The binder covers one face of a helix on RfaH, a transcriptional activator from Paracoccaceae, together with the loop that follows it, the edges of nearby strands and a second helix that runs out into a proline-bearing loop. Charged, amide and hydrophobic side chains lie close together on this surface. The binder is an antibody Fv. All structures and binding outcomes described here are computed, and none comes from an assay.

Target sequence: MTRGSVEEPDELDPRWYVVRSKPHKESFAGANLENQGFQVFLPKLLKTVRHARRTREVRAALFPRYLFVRLDLASGPWRAVMGTYGVSQLVTDGSLPIAAPRGLVESLIAAADPAGVVDLTRELRPGQAVELLSGPLAGQVGRLVALDGAGRARVLLELLGAEREISLPSSELAPTGGRA

Starting design: VH: DVQLQESGPSLVKPSQTLSLTCSVTGDSVDRTRYSWIRKFPGNRLEYMGYVRFLGRVFYNPSLKSRISITRDTSKNQYYLDLNSVTTEDTATYYCANLSTGYWGQGTLVTVSA VL: DIVLTQSPATLSVTPGNSVSLSCRASQSVEELLHWYQQKSHESPRLLIKFVSQSVSGIPSRFSGSGSGTDFTLSINSVETEDFGMYFCQQNLDSSRTFGGGTKLEIK

Folding the sequences together gives this model.
């Protein structure tokens, strides 16, 4: 089996977790969480937008409606995240927060400038952007979370303003080359 | 309860390096962003930069070639080094966490021969 | 960098009157705008966070309003202890810019 497991397991060490913000409130949620003493990271990208005869660059959330918070579930007041201004929810598997894959957030931080803007000229592993080639989600772009030894990949997608992890054959993915 | 306290010399000669320490109690310097701000005679505030978790930094571009902000998580301190000072660097220097609104008391540093 | 422009630079007021201080940003700072007071020989003190949210220990006569690029700090019935410098400050991006300040002084 292929989960080159990182030790699963020590739920006692600090990990990065996923926060869903209210619409258009990613920065507001992040600032309020930071005010409570949480470590947060809101990855952004530079987008070029055109309006009328003008072109401008804007900073947009890399994952709309999502940001990361570092929590120690054993000793910290992590339930306070859910009551924070601008936060809709802390993403859970029904009862406990779902940790981001180990190393993902650290890689995004390393690729980001001080404002949190990710430099798209750097390779991220895991976390590489991939496009789905087939199925009802063909043409969607997601982020590679993991590959297993059985030829499957877990990909993090944004669907309808929510991020979802899906599993599909790796042969149904391609690196993005501007196909978005 | 979070407290910040600046320490370092009050007098520095031109062309030397101004070095200050901020000691933090009640919070970890690695947890969020910790900043240096200075206030000039005439009441203008200048944001100098920060250090944050994983040791990542931001520096005001006007200071970029002269400034270094570092931290020591084991001592729960962070530091300002400002190289090649002139009399125009005379100011009250504050350490602060602008996310939480906690500030040190400030330390006046005079640059003169 | 996001530039914050405060006006007026100096505001003279008789205690008991109400005043408004203006802060304009060169681009949207969303809700991530804060107001500080600095009296002589003191560190800056946070008065209002996130445009309009109250801060514990701050008198209710201080209030904030605005959105996007235009923000106002209001002081109802100014007291003698309120004289000093007032700064707006943004936390949207890493530059953490302060405004140039408004001096509130006795008329």

Numbering is sequential along each chain. Binder residues are marked VH or VL, and unmarked residues belong to the target. Each round edits the running best, initially the starting design.

Round 1 combines VH Thr32Ser with VL Phe50Tyr. The threonine lies against Glu34 and Gly37, and the phenylalanine covers Phe28, Ala31, Asn32 and Asn35 on the helix. Binding is evaluated for the pair, which is predicted to hurt it badly. No reliable pose emerges. Losing a methyl group may loosen one contact, or an added hydroxyl may crowd the other, but the effects cannot be separated.

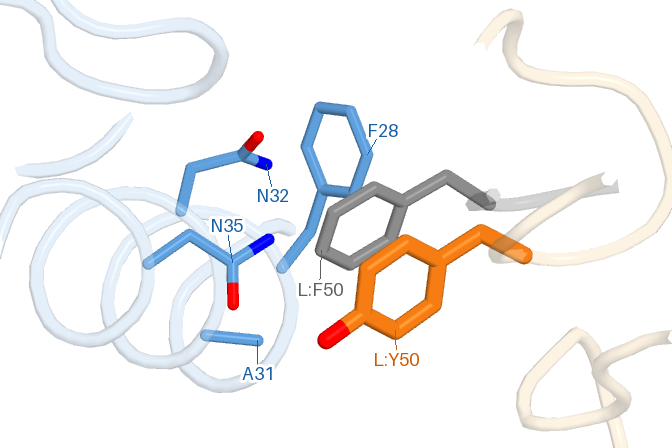
VL Phe50Tyr is laid onto the earlier pose beside Phe28, Ala31, Asn32 and Asn35, with the old side chain gray, the new one orange and target residues blue. Each close-up shows one of several predicted models, with close polar atoms joined by dashes; the text counts only contacts that most of the models share.

Round 2 makes VH Tyr34Trp, at a CDR-H1 position with no lasting target contact. The computed verdict is probably a worse binder. The variant cannot be placed with confidence, and the contacts offer no explanation, though a larger ring might disturb the antibody's own packing.

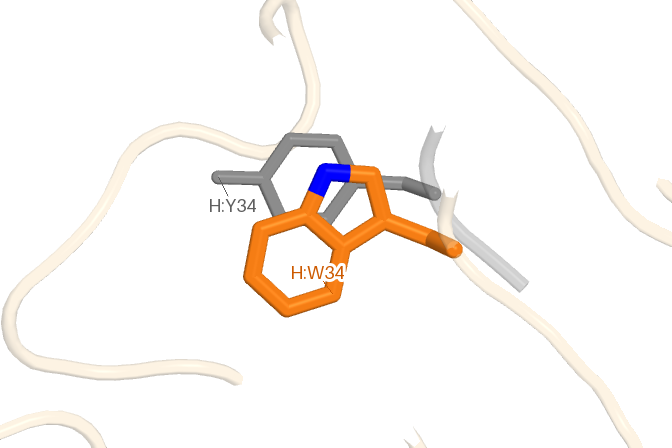
VH Tyr34Trp is shown, with no target residue near enough to draw.

Round 3 pairs VH Ser99Tyr with VL Ser94Asp. VH Ser99 nestles against Glu34 and hydrogen-bonds to it, while its backbone bonds to Asn35. VL Ser94 rests on Pro114 and bonds to the backbone of Pro114 and Ala115. Here the edits lower predicted binding. The pose is uncertain. Either the bulky ring or the new charge could be a poor substitute for a compact hydroxyl.

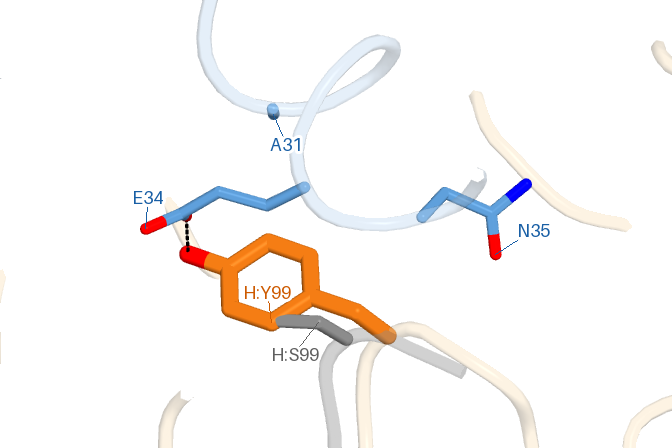
VH Ser99Tyr is shown with Ala31, Glu34 and Asn35.

Round 4 tries VH Arg31Ser. The arginine lies along Gly37 and bonds to its backbone, while its own backbone bonds to Gln39. Relative to the running best, the edit is predicted to be strongly beneficial, and it is carried forward. Serine keeps only the Gln39 bond. Elsewhere, VL Lys49 gains a hydrogen bond to Asn35 and VL Gln53 one to Asn32, while the VL Asp93 salt bridge to Arg59 and some packing on Glu34 and Pro114 disappear. The shorter side chain may let the Fv settle better against the helix.

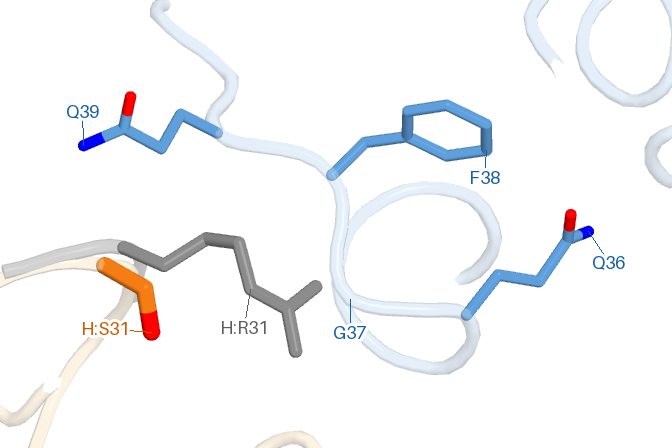
VH Arg31Ser is shown with Gln36, Gly37, Phe38 and Gln39.

Round 5 joins VH Arg33His to VL Glu31Lys. Both original residues form salt bridges, the arginine with Glu34 and the glutamate with Lys25, and the glutamate also leans on Phe28. When binding is modelled, the pair hurts it severely. No dependable pose remains. Histidine is short and mostly uncharged, and the new lysine would face another lysine, so both charge pairs are plausibly lost.

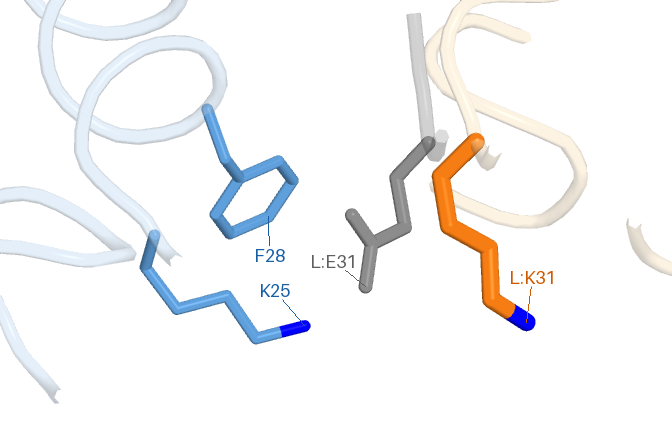
VL Glu31Lys is overlaid on the earlier pose near Lys25 and Phe28.

Round 6 makes VH Phe58Leu, replacing a CDR-H2 ring that sits on Pro114. The prediction is for a much worse binder. The complex is again poorly defined. Aromatic faces pair well with proline, and leucine may fail to reproduce either that fit or the ring's support of its own loop.

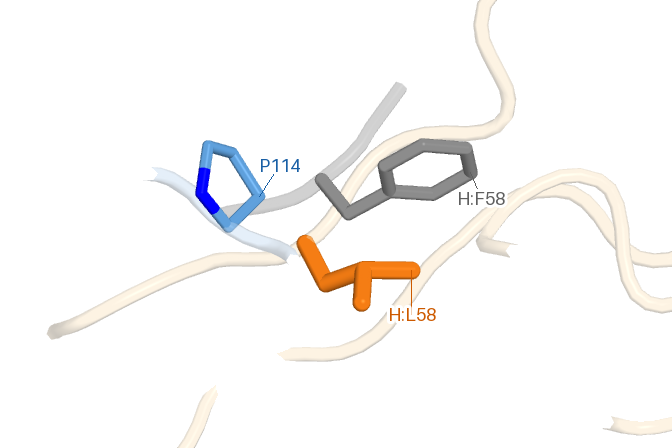
VH Phe58Leu is overlaid on the earlier pose beside Pro114.

Round 7 edits neighbours in CDR-H2, VH Arg52Tyr and VH Phe53Leu. The arginine bonds to the backbone of Val40, and the phenylalanine contacts Trp16, Gln39 and Ile109. Here expected binding rises, and both edits join the running best. Tyrosine preserves the Val40 bond and adds packing on Gln39. Leucine retains the ring's three partners and also reaches Phe41. VH Ser99 bonds to Glu34 in this model, while the VH Ser31 bond to Gln39 and the contacts of VH Phe58 and VL Ser94 with Pro114 drop away. A closer fit around the hydrophobic patch is a likely reason, though neither edit can be credited alone.

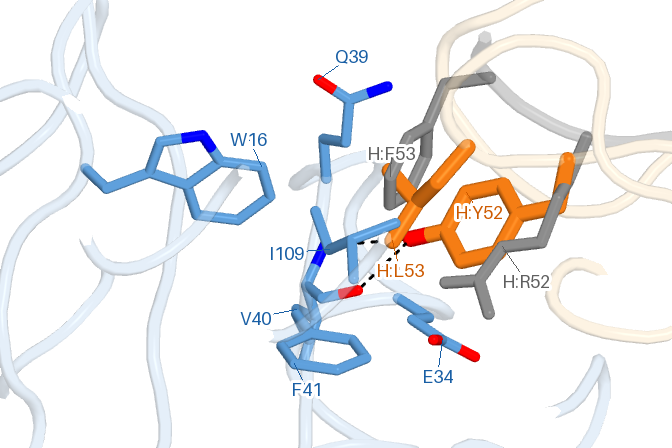
VH Phe53Leu and VH Arg52Tyr are shown with Trp16, Glu34, Gln39, Val40, Phe41 and Ile109.

Round 8 tests VH Ser99Leu, at the CDR-H3 serine that engages Glu34 and Asn35. The model rates it as likely detrimental relative to the running best. Leucine keeps the packing and the backbone bond but cannot hydrogen-bond to Glu34. Together with the tyrosine of round 3, this suggests a site suited to a small donor.

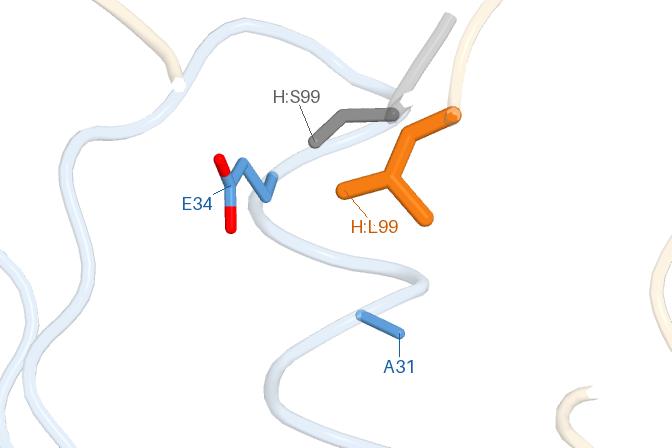
VH Ser99Leu is shown with Ala31 and Glu34.

Round 9 combines VH Arg33His with VL Leu32Gln. The arginine pairs with Glu34, and the leucine covers Ser27, Phe28 and Ala31. Evaluated together, the edits hurt predicted binding. Both new side chains merely graze those partners, and VH Ser99 loses its bond to Glu34. New contacts with Pro114 and Ala110 apparently do not make up for a lost salt bridge and looser hydrophobic packing.

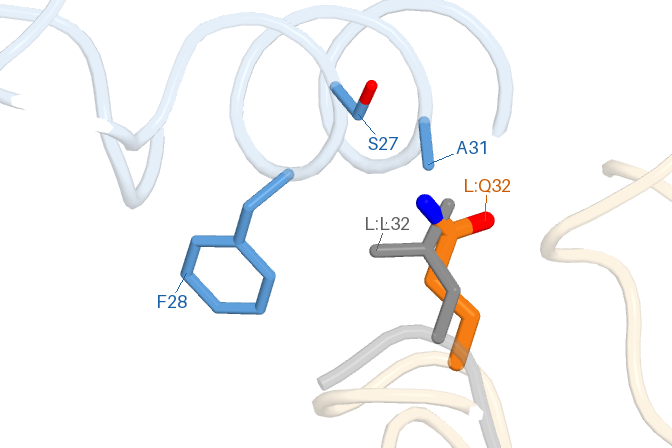
VL Leu32Gln is shown with Ser27, Phe28 and Ala31.

Round 10 changes the same two helix contacts with VH Arg33Tyr and VL Leu32Thr. By computation, this is probably a far worse binder. Tyrosine lies against Glu34 without balancing its charge, threonine only brushes Ala31, and the VH Ser99 bond to Glu34 goes again. The results are consistent with a need for both a long cation and a sizeable hydrophobe, although neither position is changed alone.

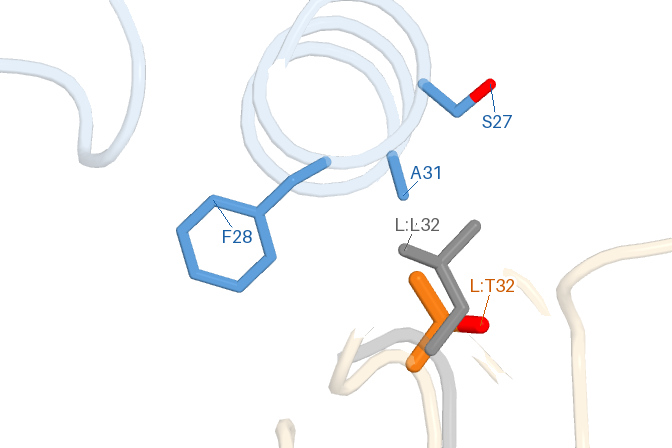
VL Leu32Thr is shown with Ser27, Phe28 and Ala31.

Round 11 introduces VH Leu54Tyr and VH Thr100His, where the old side chains rest on Ile109 and Asn35, respectively. Here modelled binding falls. Tyrosine bonds to Trp16 and contacts Glu106 and Ile109, while histidine stays on Asn35 and bonds to the backbone of Glu34 and Asn35. However, VH Leu53 leaves Phe41 and Ile109, and VH Ser99 loses its Glu34 bond. The larger residues seem to win their contacts at their neighbours' expense.

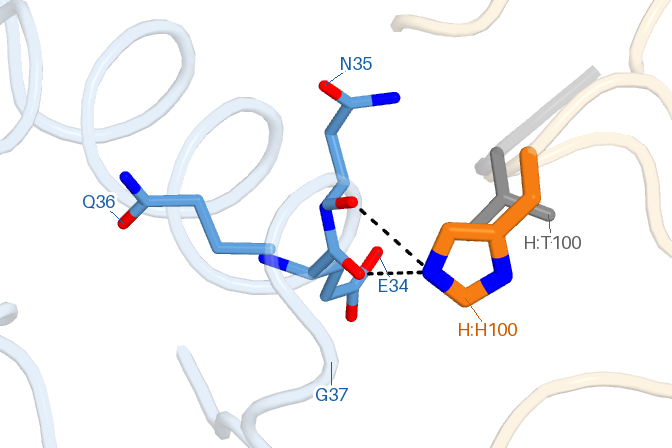
VH Thr100His is shown with Glu34, Asn35, Gln36 and Gly37.

Round 12 makes VL Gln53Ile, at a CDR-L2 residue lying against Tyr85. The edit is expected to be detrimental to binding. Isoleucine still meets Tyr85, and a few contacts appear elsewhere, so the cause is unclear. A polar side chain may suit a position so close to Asn32.

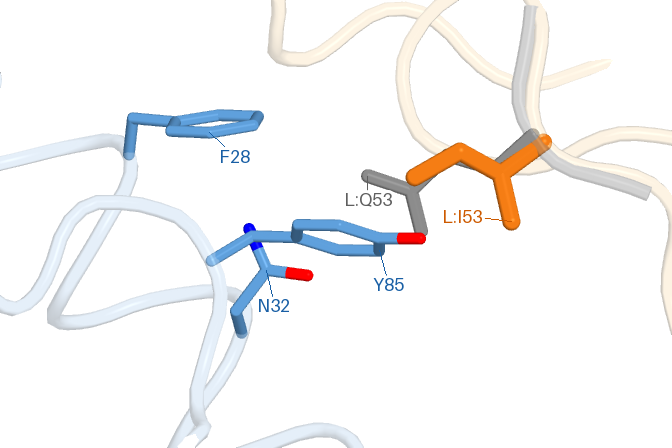
VL Gln53Ile is shown with Phe28, Asn32 and Tyr85.

Round 13 tries VL Leu92Pro, at a CDR-L3 residue in only faint contact with Ser27 and Lys44. On evaluation, the edit is predicted to hurt binding. Proline makes no lasting contact. VL Asp93 gains a salt bridge to Lys44, but VL Leu32 slips off Ala31, suggesting that the constrained backbone reshapes the loop at some cost to helix packing.

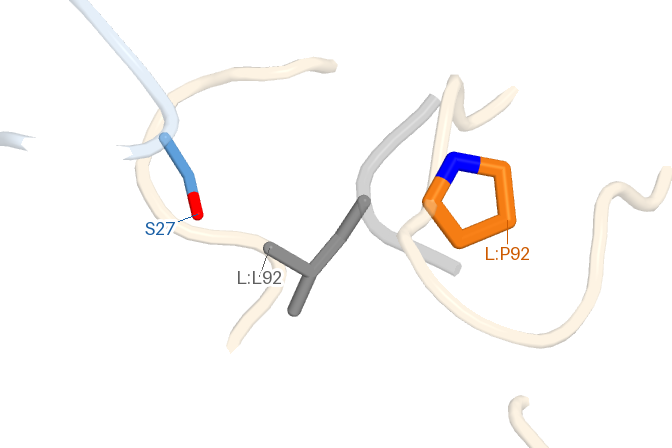
VL Leu92Pro is shown with Ser27.

Round 14 makes VL Lys49Tyr, replacing a framework residue that hydrogen-bonds to Asn35. The computed verdict is a much poorer binder. Tyrosine finds no steady partner, and VH Ser99 loses its contacts with both Glu34 and Asn35, despite gains elsewhere at Ala110 and Pro114. The flexible lysine probably helps hold together a polar network spanning both antibody chains.

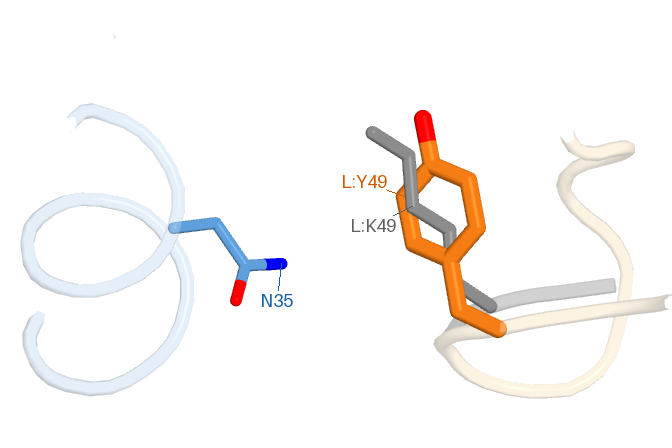
VL Lys49Tyr is shown with Asn35.

Round 15 pairs VL Phe50Trp with VL Leu92Pro. The phenylalanine spans Phe28, Ala31, Asn32 and Asn35, while the leucine skims Ser27 and Lys44. Here predicted binding drops sharply. Tryptophan misses Asn35 and proline has no steady contact. VH Ser99 loses its Glu34 packing and Asn35 bond, and VL Leu32 leaves Phe28, although new contacts form with Glu34, Arg59 and Ala115. Since the proline alone fares less badly, the larger ring probably adds to the harm.

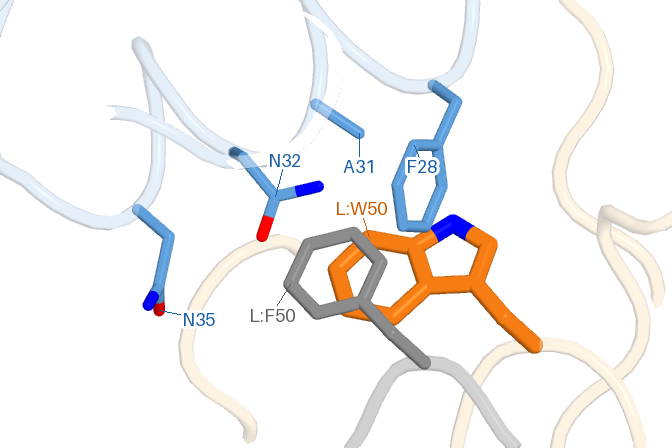
VL Phe50Trp is shown with Phe28, Ala31, Asn32 and Asn35.

Round 16 combines VH Val57Ala with VH Gly101Phe. The valine scarcely reaches Pro114, and the glycine has no persistent target contact. Relative to the running best, the pair is predicted to be beneficial, and it is kept. Alanine remains marginal, while phenylalanine settles against Asn35. VH Ser31 recovers its backbone bond to Gln39, and VL Ser94 packs on Ala115. The ring may fill unused space beside the helix, but its contribution is not isolated.

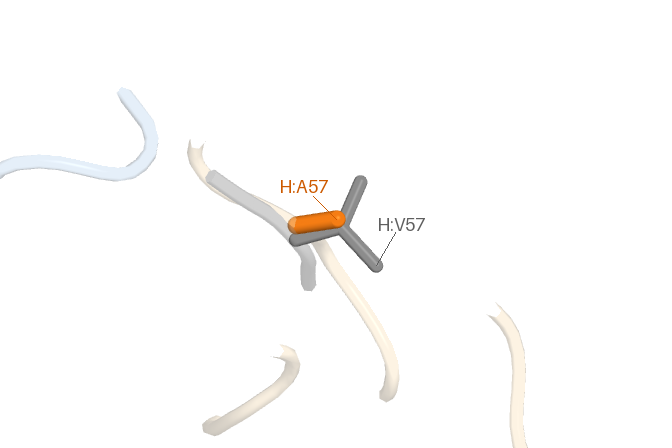
VH Val57Ala is shown, with no target residue close enough to appear.

This design is the overall best, with a confidently modelled interface and predicted binding far better than at the start. It carries Arg31Ser, Arg52Tyr, Phe53Leu, Val57Ala and Gly101Phe, all in VH.

Final design: VH: DVQLQESGPSLVKPSQTLSLTCSVTGDSVDSTRYSWIRKFPGNRLEYMGYVYLLGRAFYNPSLKSRISITRDTSKNQYYLDLNSVTTEDTATYYCANLSTFYWGQGTLVTVSA VL: DIVLTQSPATLSVTPGNSVSLSCRASQSVEELLHWYQQKSHESPRLLIKFVSQSVSGIPSRFSGSGSGTDFTLSINSVETEDFGMYFCQQNLDSSRTFGGGTKLEIK

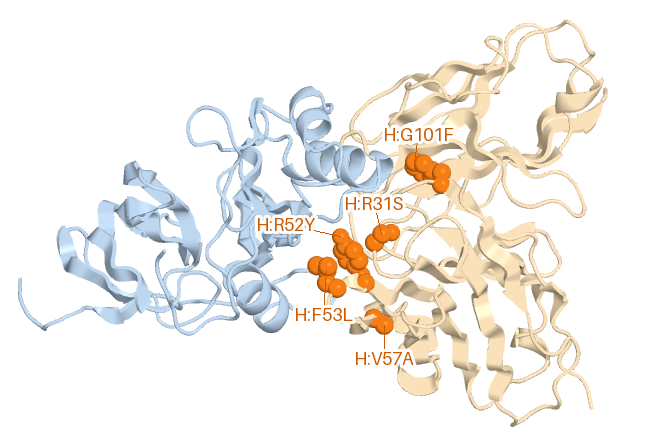
The final complex is shown with the target pale blue, the binder pale orange and the side chains that differ from the start as orange spheres.

The predictions favor a binder centred on Glu34 and Asn35. Glu34 is best served by arginine at VH 33 and a small hydroxyl at VH 99. Asn35 takes a hydrogen bond from VL Lys49 and packing from VH Thr100, VH Phe101 and VL Phe50. Along the same helix, VL Leu32 and VL Phe50 provide hydrophobic cover for Phe28 and Ala31, VL Glu31 complements Lys25, and glutamine is preferred to isoleucine at VL 53.

Beyond the helix, the models favor a small residue at VH 31 near Gly37, and tyrosine with leucine at VH 52 and 53 to meet the Val40 backbone and the patch of Trp16, Phe41 and Ile109. VH Phe58 is worth keeping even though its Pro114 contact comes and goes. The changes to avoid are those that break the charge pairs on the helix, enlarge VH 34, VH 99 or VL 50, or put proline at VL 92. Extra peripheral contacts are not predicted to compensate for a weaker hold on Glu34 and Asn35.